Mutations in a nanobody modelled against the cyanobacterial protein Tsr0427

The target, Tsr0427 from Cyanophyceae, had the sequence MISKCFDDGPANVILDLSKIEFIDSSGLGILVQLAKKAQERQGQLQIVTNPRVTQTVKLVRLENFLSLQPDLATAIAKISGESPSQ

The starting binder was a 119-residue nanobody: QVKLQESGGGLVQPGESLTLSCAVSVRDLSKYVMGWYRQAPGKQREMVASIFGFGFTLYLDSVKGRFTVSRDNTKNTVKLQMNSLKPEDTAIYYCNAINLSGPSQGEYWGQGTQVTVSS

Predicted complex (target, then binder):
Amino acid sequence: MISKCFDDGPANVILDLSKIEFIDSSGLGILVQLAKKAQERQGQLQIVTNPRVTQTVKLVRLENFLSLQPDLATAIAKISGESPSQ
Amino acid sequence: QVKLQESGGGLVQPGESLTLSCAVSVRDLSKYVMGWYRQAPGKQREMVASIFGFGFTLYLDSVKGRFTVSRDNTKNTVKLQMNSLKPEDTAIYYCNAINLSGPSQGEYWGQGTQVTVSS
């Protein structure tokens, strides 16, 4: 039945990493896999980060592949296409 | 302690190919993010290609489809295949290694190898 194919909308995911102390190669691999999966489904992976995680992502040049946000409100706004209210 | 030695640079004509190689003195290359960077005279060093231990690759937009990075963890080598070379690819090319095995992260560089594409 063709109607079931139209029920598969984009998969949008927010990951809150604001409280982790660091991320290693295994963690980066998971993030990359999730970002690829979201893109394949026409959705987004938005990551709430902290300074330590951001430093690692930038060190390995993933900052343009992964979407890093400073807080949950900004991540939600990116998924909805709205700017945070200020 | 981590030593990186590039080879394979040279002078070529536009449209020709070169393969750069980087020998890496480590026990387990799979723990490192490996990369190739380049620096042309008067410009800042820029990432050309990276390859992660889990297989993901990144490329500078201007080299996508022309350059291919690969790694051989059993031989501790990283290679950059450069096809369809253009004069703007002229630069010193550096091998780079980043250790992400713990909270303290190390970055290491080779001495560089010159690639010159004549105009």

Residues are numbered sequentially along each chain, without an antibody scheme. The site was a largely helical surface on which target L28, V32, L59, V60, L62 and F65 lay among polar and charged residues. Initially, the nanobody's CDR2 covered the region around target V32 and L62, while CDR3 reached target F22, T56 and L59. Every structure, gain, loss and neutral effect described here was computed rather than measured. Each step was compared with the parent, the best design up to that point.

The first step combined G53→S and F56→T in CDR2 with G102→R in CDR3. G53 had no stable contact, F56 lay against target V32, K36, L62 and F65, and G102 grazed target F22. Predicted binding improved, and the variant became the parent. In a shifted pose, S53 hydrogen-bonded to target S25, binder T56 met target G29 and V32, and R102 rested on target F22, despite the like charge of target R52 nearby. The new hydrogen bonding may have helped, though no mutation was isolated.

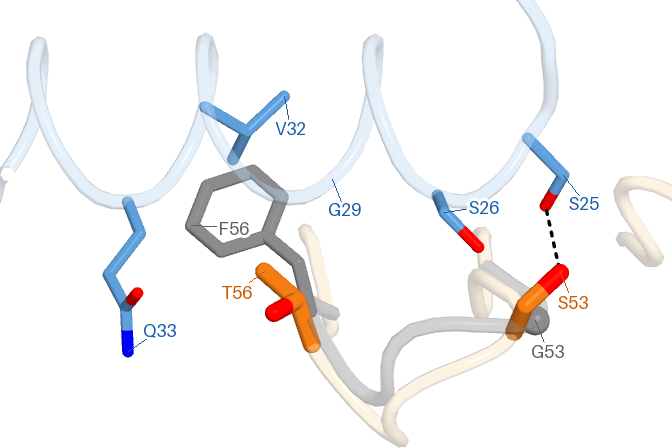
F56→T and G53→S near target S25, S26, G29 and V32, with the old binder laid onto the new pose (old side chains gray, new ones orange, target residues blue). Each close-up shows one of several predicted models, with close polar atoms joined by dashes; the text goes by what most predictions agree on, which may be fewer bonds.

Next came S53→R, F54→S and T57→R in CDR2. S53 had bonded to target S25, F54 leaned on target S26, and the T57 backbone bonded to target K36. The variant ranked far lower and could not be placed reliably. Arginine may have been too large for the serine's position.

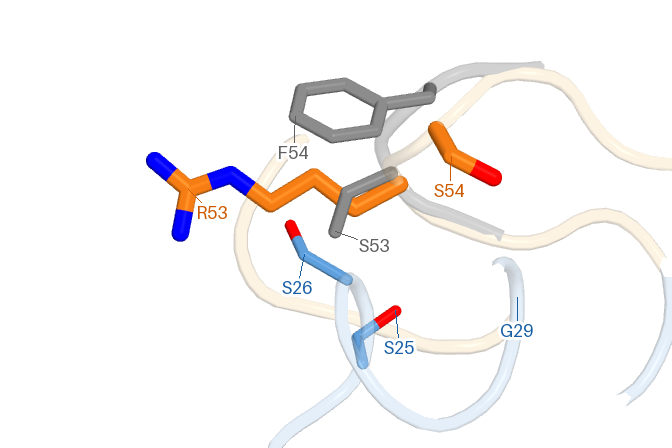
S53→R and F54→S near target S25, S26 and G29.

The third step made L58→V in CDR2, where leucine touched target F65, with S104→G and Q105→D in CDR3. S104 had no lasting contact, and Q105 brushed target T56. Computed binding went up, and all three were kept. V58 met target V32 and L62, D105 lay against target L59, G104 stayed free, and R102 gained a salt bridge to target E21. The shorter, branched valine plausibly fitted the hydrophobic patch better.

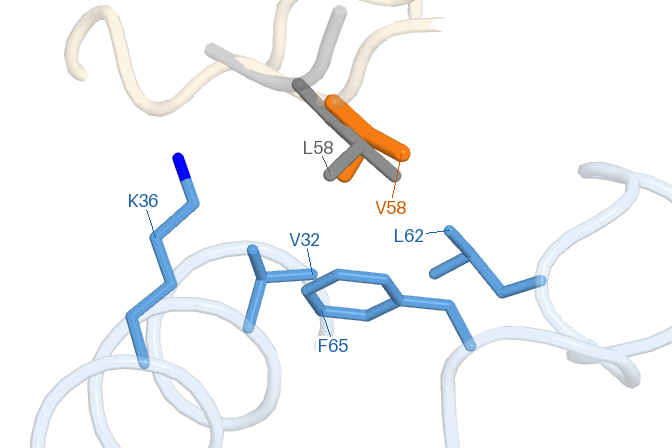
L58→V near target V32, L62 and F65.

Y32→G and V33→N in CDR1 were then joined to I98→E in CDR3. Y32 skimmed target S25, V33 contacted target S25 and V60, and I98 covered target L59 and V60. Predicted binding was greatly reduced, and the pose was uncertain. Polar and charged groups probably suited this nonpolar surface poorly, since burying them means shedding water without compensation.

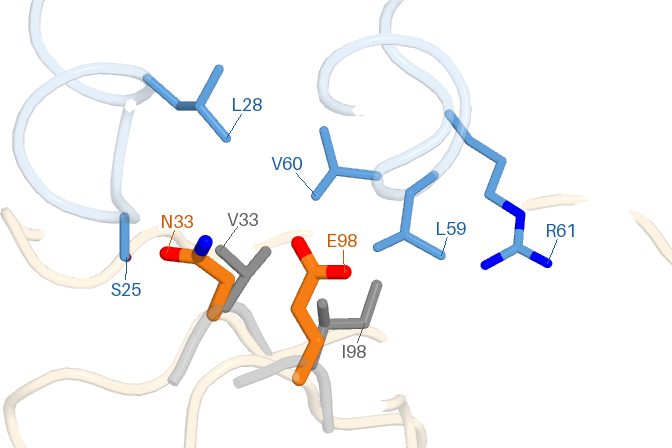
I98→E and V33→N near target S25, L59 and V60, with the variant laid onto the earlier pose.

The fifth step introduced Y32→I, S53→V and F54→V, at residues that faced target S25 and S26. This design ranked lower. I32 remained peripheral and V54 reached target G29. V53 kept the backbone hydrogen bond to target S25 but had no hydroxyl for the side-chain bond, a possible source of the loss.

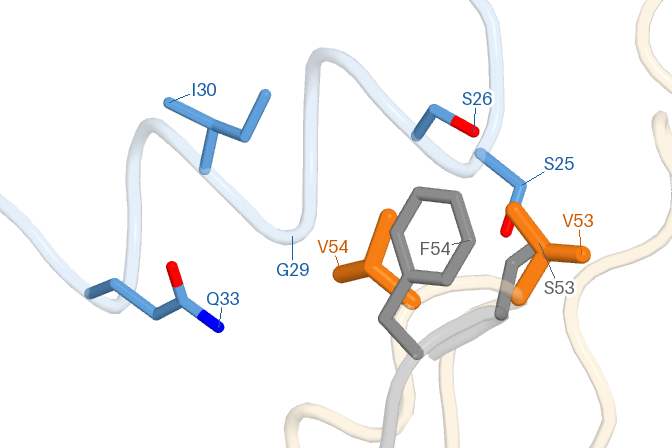
S53→V and F54→V near target S25, S26 and G29.

K31→R in CDR1, S53→D and D105→T followed. K31 lightly touched target S25, S53 bonded to it, and D105 adjoined target L59. The variant was predicted to bind more weakly. R31 made no stable contact, T105 stayed beside target L59, and D53 moved its side-chain bond to target S26, which may have been a poorer partner.

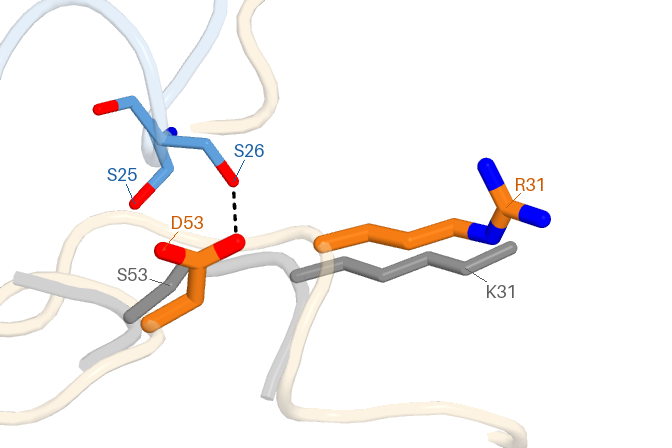
S53→D and K31→R near target S25 and S26.

The seventh step paired T56→D in CDR2 with P103→R in CDR3. The threonine had touched target G29, V32 and Q33, hydrogen-bonding to the last, while P103 had no steady partner. The design ranked higher and replaced the parent. D56 retained target G29 and V32, R103 found no partner, and the salt bridge from R102 to target E21 disappeared. These contacts did not explain the gain.

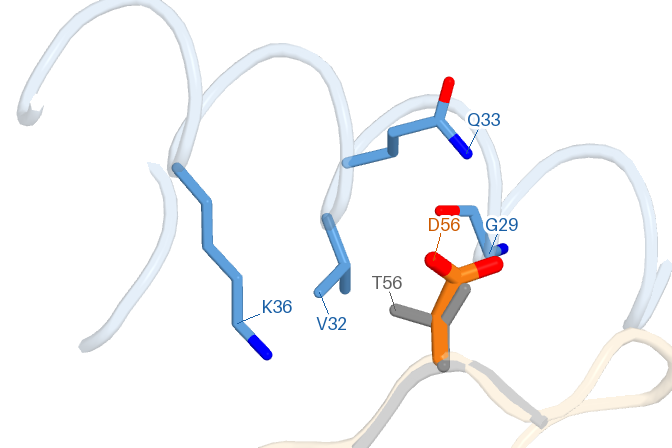
T56→D near target G29, V32, Q33 and K36.

S53→Q and E107→Q then altered the serine bonded to target S25 and a CDR3 glutamate that formed a salt bridge with target R61. Computed binding went down. Q53 redirected its side-chain bond to the backbone of target S26, and neutral Q107 only grazed target L59. Either the displaced bond or the missing charge pair could have been responsible.

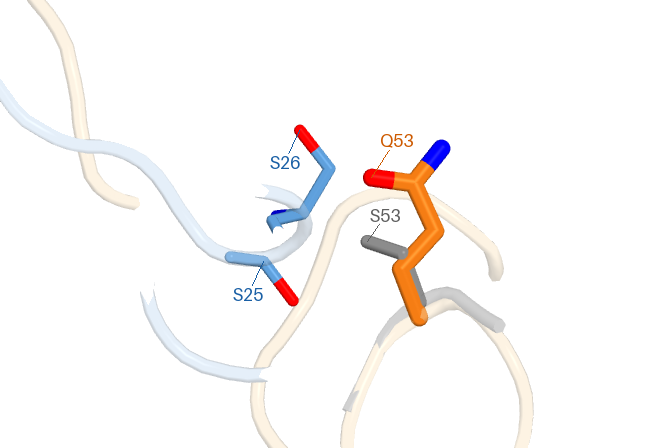
S53→Q near target S25 and S26.

In the ninth step, K31→R accompanied I98→L and D105→L. K31 was marginal, I98 spanned target L59 and V60, and D105, besides touching target L59, now formed a salt bridge with target R52. Predicted binding fell sharply. R31 stayed marginal, L98 held only target V60, L105 could not pair with the arginine, and S53 lost its bonds to target S25. Both shape and charge complementarity appeared to suffer.

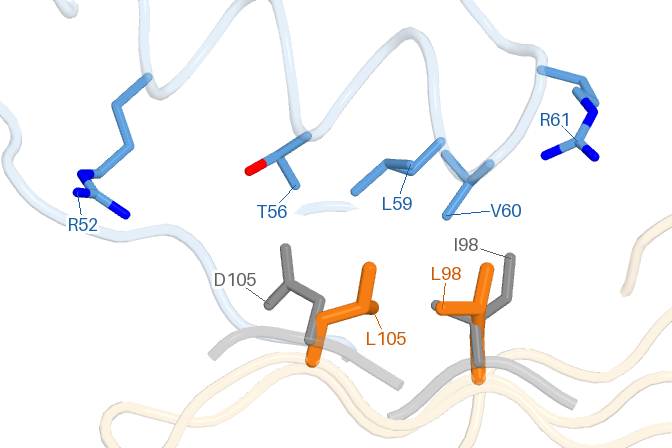
I98→L and D105→L near target R52, L59 and V60.

S50→T in CDR2 was tried with L100→V in CDR3. S50 just reached target V60, and L100 sat against target F22, D24 and T56. The variant ranked lower. T50 had no stable contact, while V100 kept the leucine's neighbours. The backbones of V100 and K31 bonded to target S25 in place of S53, apparently an unfavorable exchange.

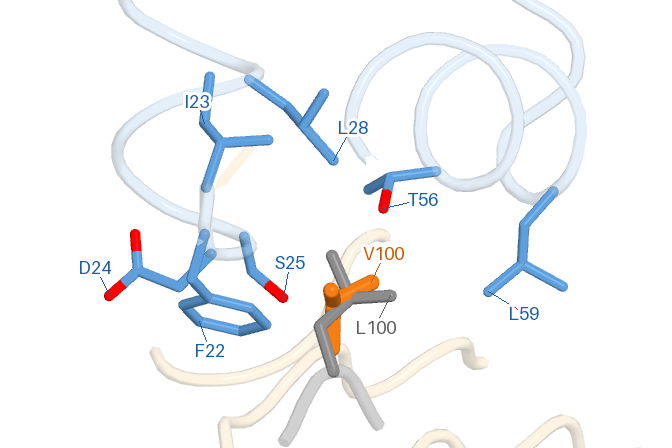
L100→V near target F22, D24, S25 and T56.

The eleventh step made K31→R and S53→N, both facing target S25, and R102→K, beside target F22. Predicted binding was reduced. R31 and K102 reproduced the old contacts, whereas N53 bonded its side chain to target S26 instead of S25, as aspartate had. This again suggested that polarity alone could not replace the serine.

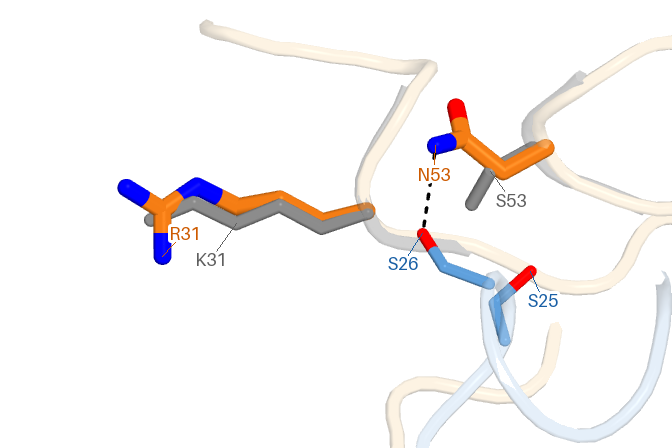
S53→N and K31→R near target S25 and S26.

I98→P, L100→I and R102→P next changed the CDR3 residues lying on target L59 and V60, on F22, D24 and T56, and on F22, respectively. The result ranked much lower. Each replacement kept those neighbours, but S53 lost its hold on target S25. The prolines may have strained the loop by restricting its backbone.

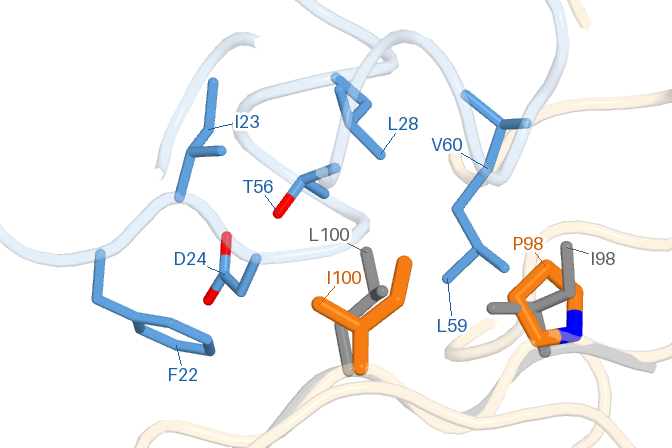
L100→I and I98→P near target F22, D24, L59 and V60.

The thirteenth step combined K31→N and Y32→D, at the fringe of target S25, with D105→L, at the aspartate paired with target R52. Computed binding dropped steeply. N31 remained peripheral, D32 gained a backbone bond to target S25, and L105 touched only target L59. The lost salt bridge was a likely contributor, although the tyrosine may also have supported CDR1.

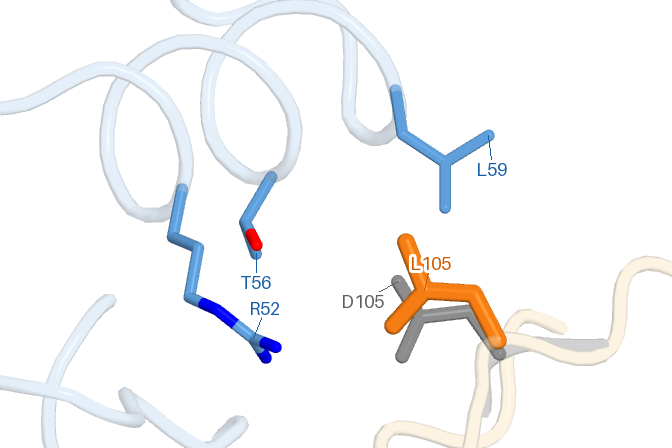
D105→L near target R52 and L59.

S50→H, S101→N and E107→R came next. S50 brushed target V60, S101 in CDR3 brushed target F22 and R52, and E107 paired with target R61. The design was predicted to bind more weakly. N101 changed little, while H50 and R107 bonded to the backbones of target V60 and L59, respectively. However, R107 placed a positive charge near target R61, and repulsion may have outweighed those bonds.

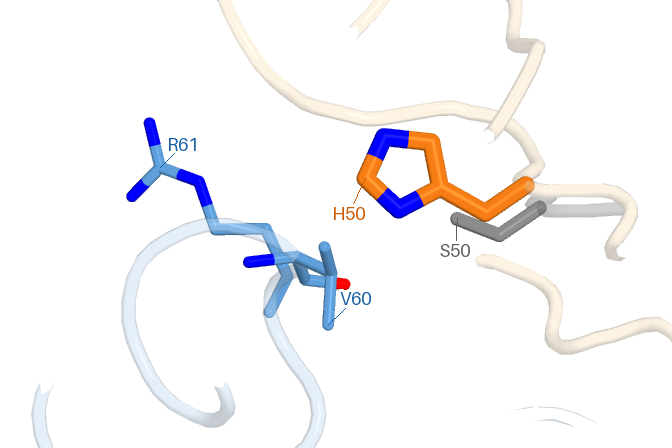
S50→H near target V60 and R61.

The fifteenth step made V33→A, S53→M and F54→L. V33 had contacted target S25 and V60, S53 bonded to target S25, and F54 rested on target S26. Predicted binding was much reduced. L54 kept its neighbour, but A33 scarcely reached either of its partners and M53 lacked the side-chain bond. Looser packing and the missing hydroxyl probably both counted.

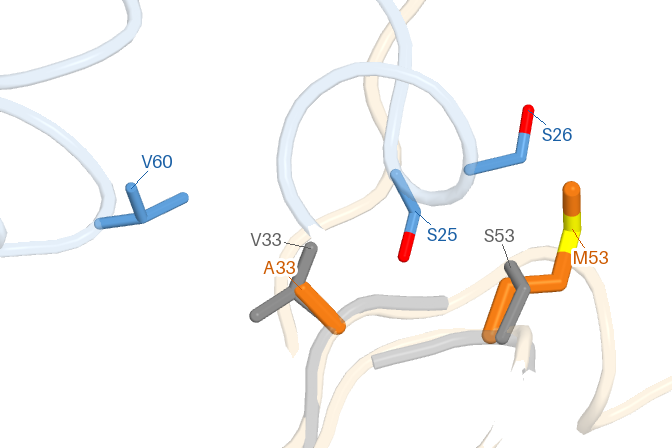
S53→M and V33→A near target S25, S26 and V60.

F52→W was then paired with the reversion S53→G. F52, in CDR2, lay among target L28, G29, V32 and L62, next to the serine bonded to target S25. The variant ranked far lower. W52 traded target V32 for V60, which V33 ceased to touch, and G53 made no hydrogen bond. The bulkier ring may have compounded the loss of the serine.

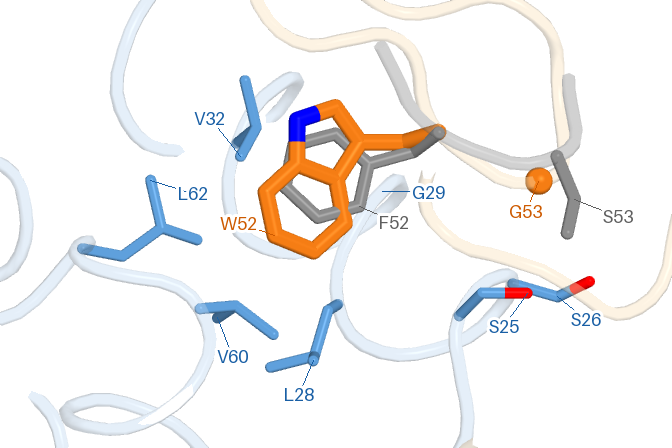
F52→W and S53→G near target S25, L28, V32 and V60.

F52→W recurred with L100→Y and D105→L, affecting the contacts around target L28 and V32, those around target F22, and the salt bridge to target R52. Computed binding went down. W52 added target V60 and Y100 bonded through its backbone to target S25, but V33 lost both partners, S53 lost its backbone bond, and L105 formed no salt bridge. The larger rings seemed to displace existing contacts.

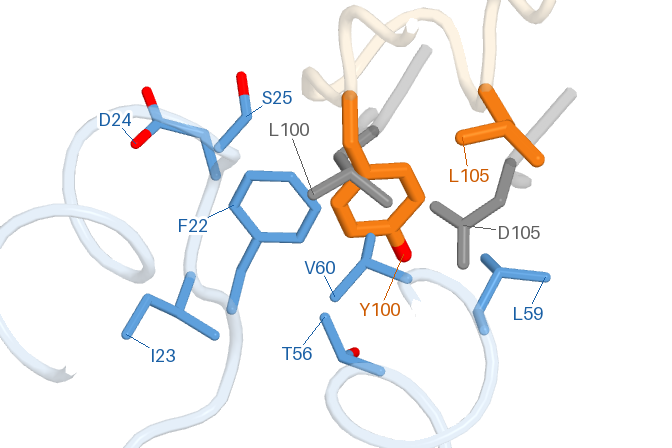
L100→Y and D105→L near target F22, S25, R52 and L59.

The eighteenth step introduced V33→R, D56→H and L100→F. V33 had met target S25 and V60, D56 target G29 and V32, and L100 target F22, D24 and T56. The design was predicted to bind far more weakly. The pose shifted, with R33 against target V60, H56 reaching target F65, and F100 spreading onto target L28 and V60. F52 lost target L28 and G29, suggesting that the added bulk crowded the interface.

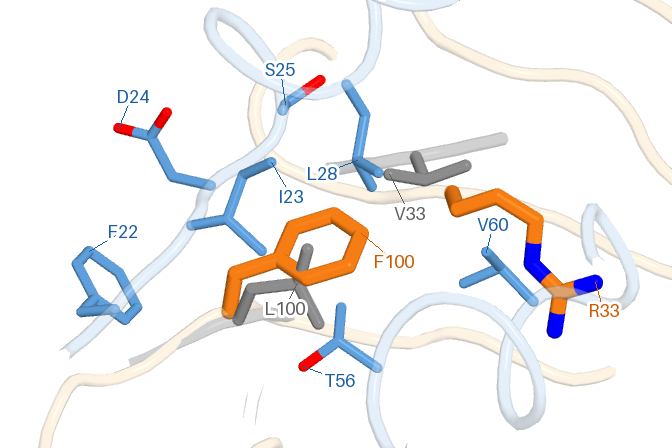
L100→F and V33→R near target F22, S25, L28 and V60.

The best design overall was the product of the seventh step: QVKLQESGGGLVQPGESLTLSCAVSVRDLSKYVMGWYRQAPGKQREMVASIFSFGDTVYLDSVKGRFTVSRDNTKNTVKLQMNSLKPEDTAIYYCNAINLSRRGDGEYWGQGTQVTVSS

It carried G53→S, F56→D, L58→V, G102→R, P103→R, S104→G and Q105→D, ranked far higher than the start, and had a confidently predicted interface.

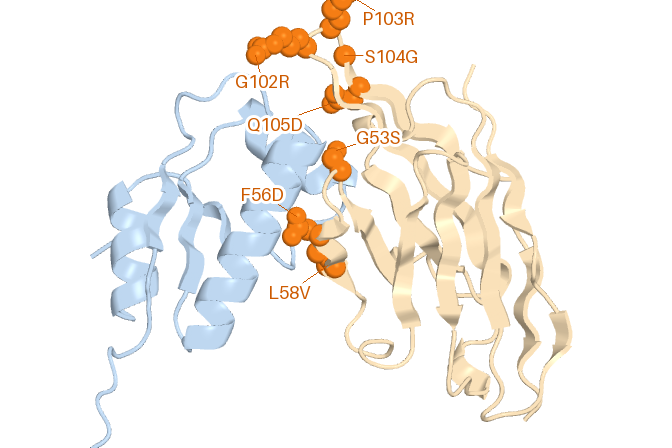
The final complex, with the target pale blue, the binder pale orange and side chains that differ from the start as orange spheres.

Because mutations always came in groups, preferences at single positions remained inferences. The predictions favored a hydrophobic core of moderate bulk: binder V33 and I98 over target V60, F52 and V58 around target V32 and L62, and L100 against target F22. Beside it, they favored a small hydroxyl-bearing residue, S53, bonded to target S25, and a small polar or acidic residue at binder position 56. At the rim, they favored acidic D105 and E107 opposite target R52 and R61. The changes to avoid, on this computed evidence, were replacing S53, removing or reversing those acidic charges, placing prolines at binder positions 98 and 102, and putting charges or larger rings into the core.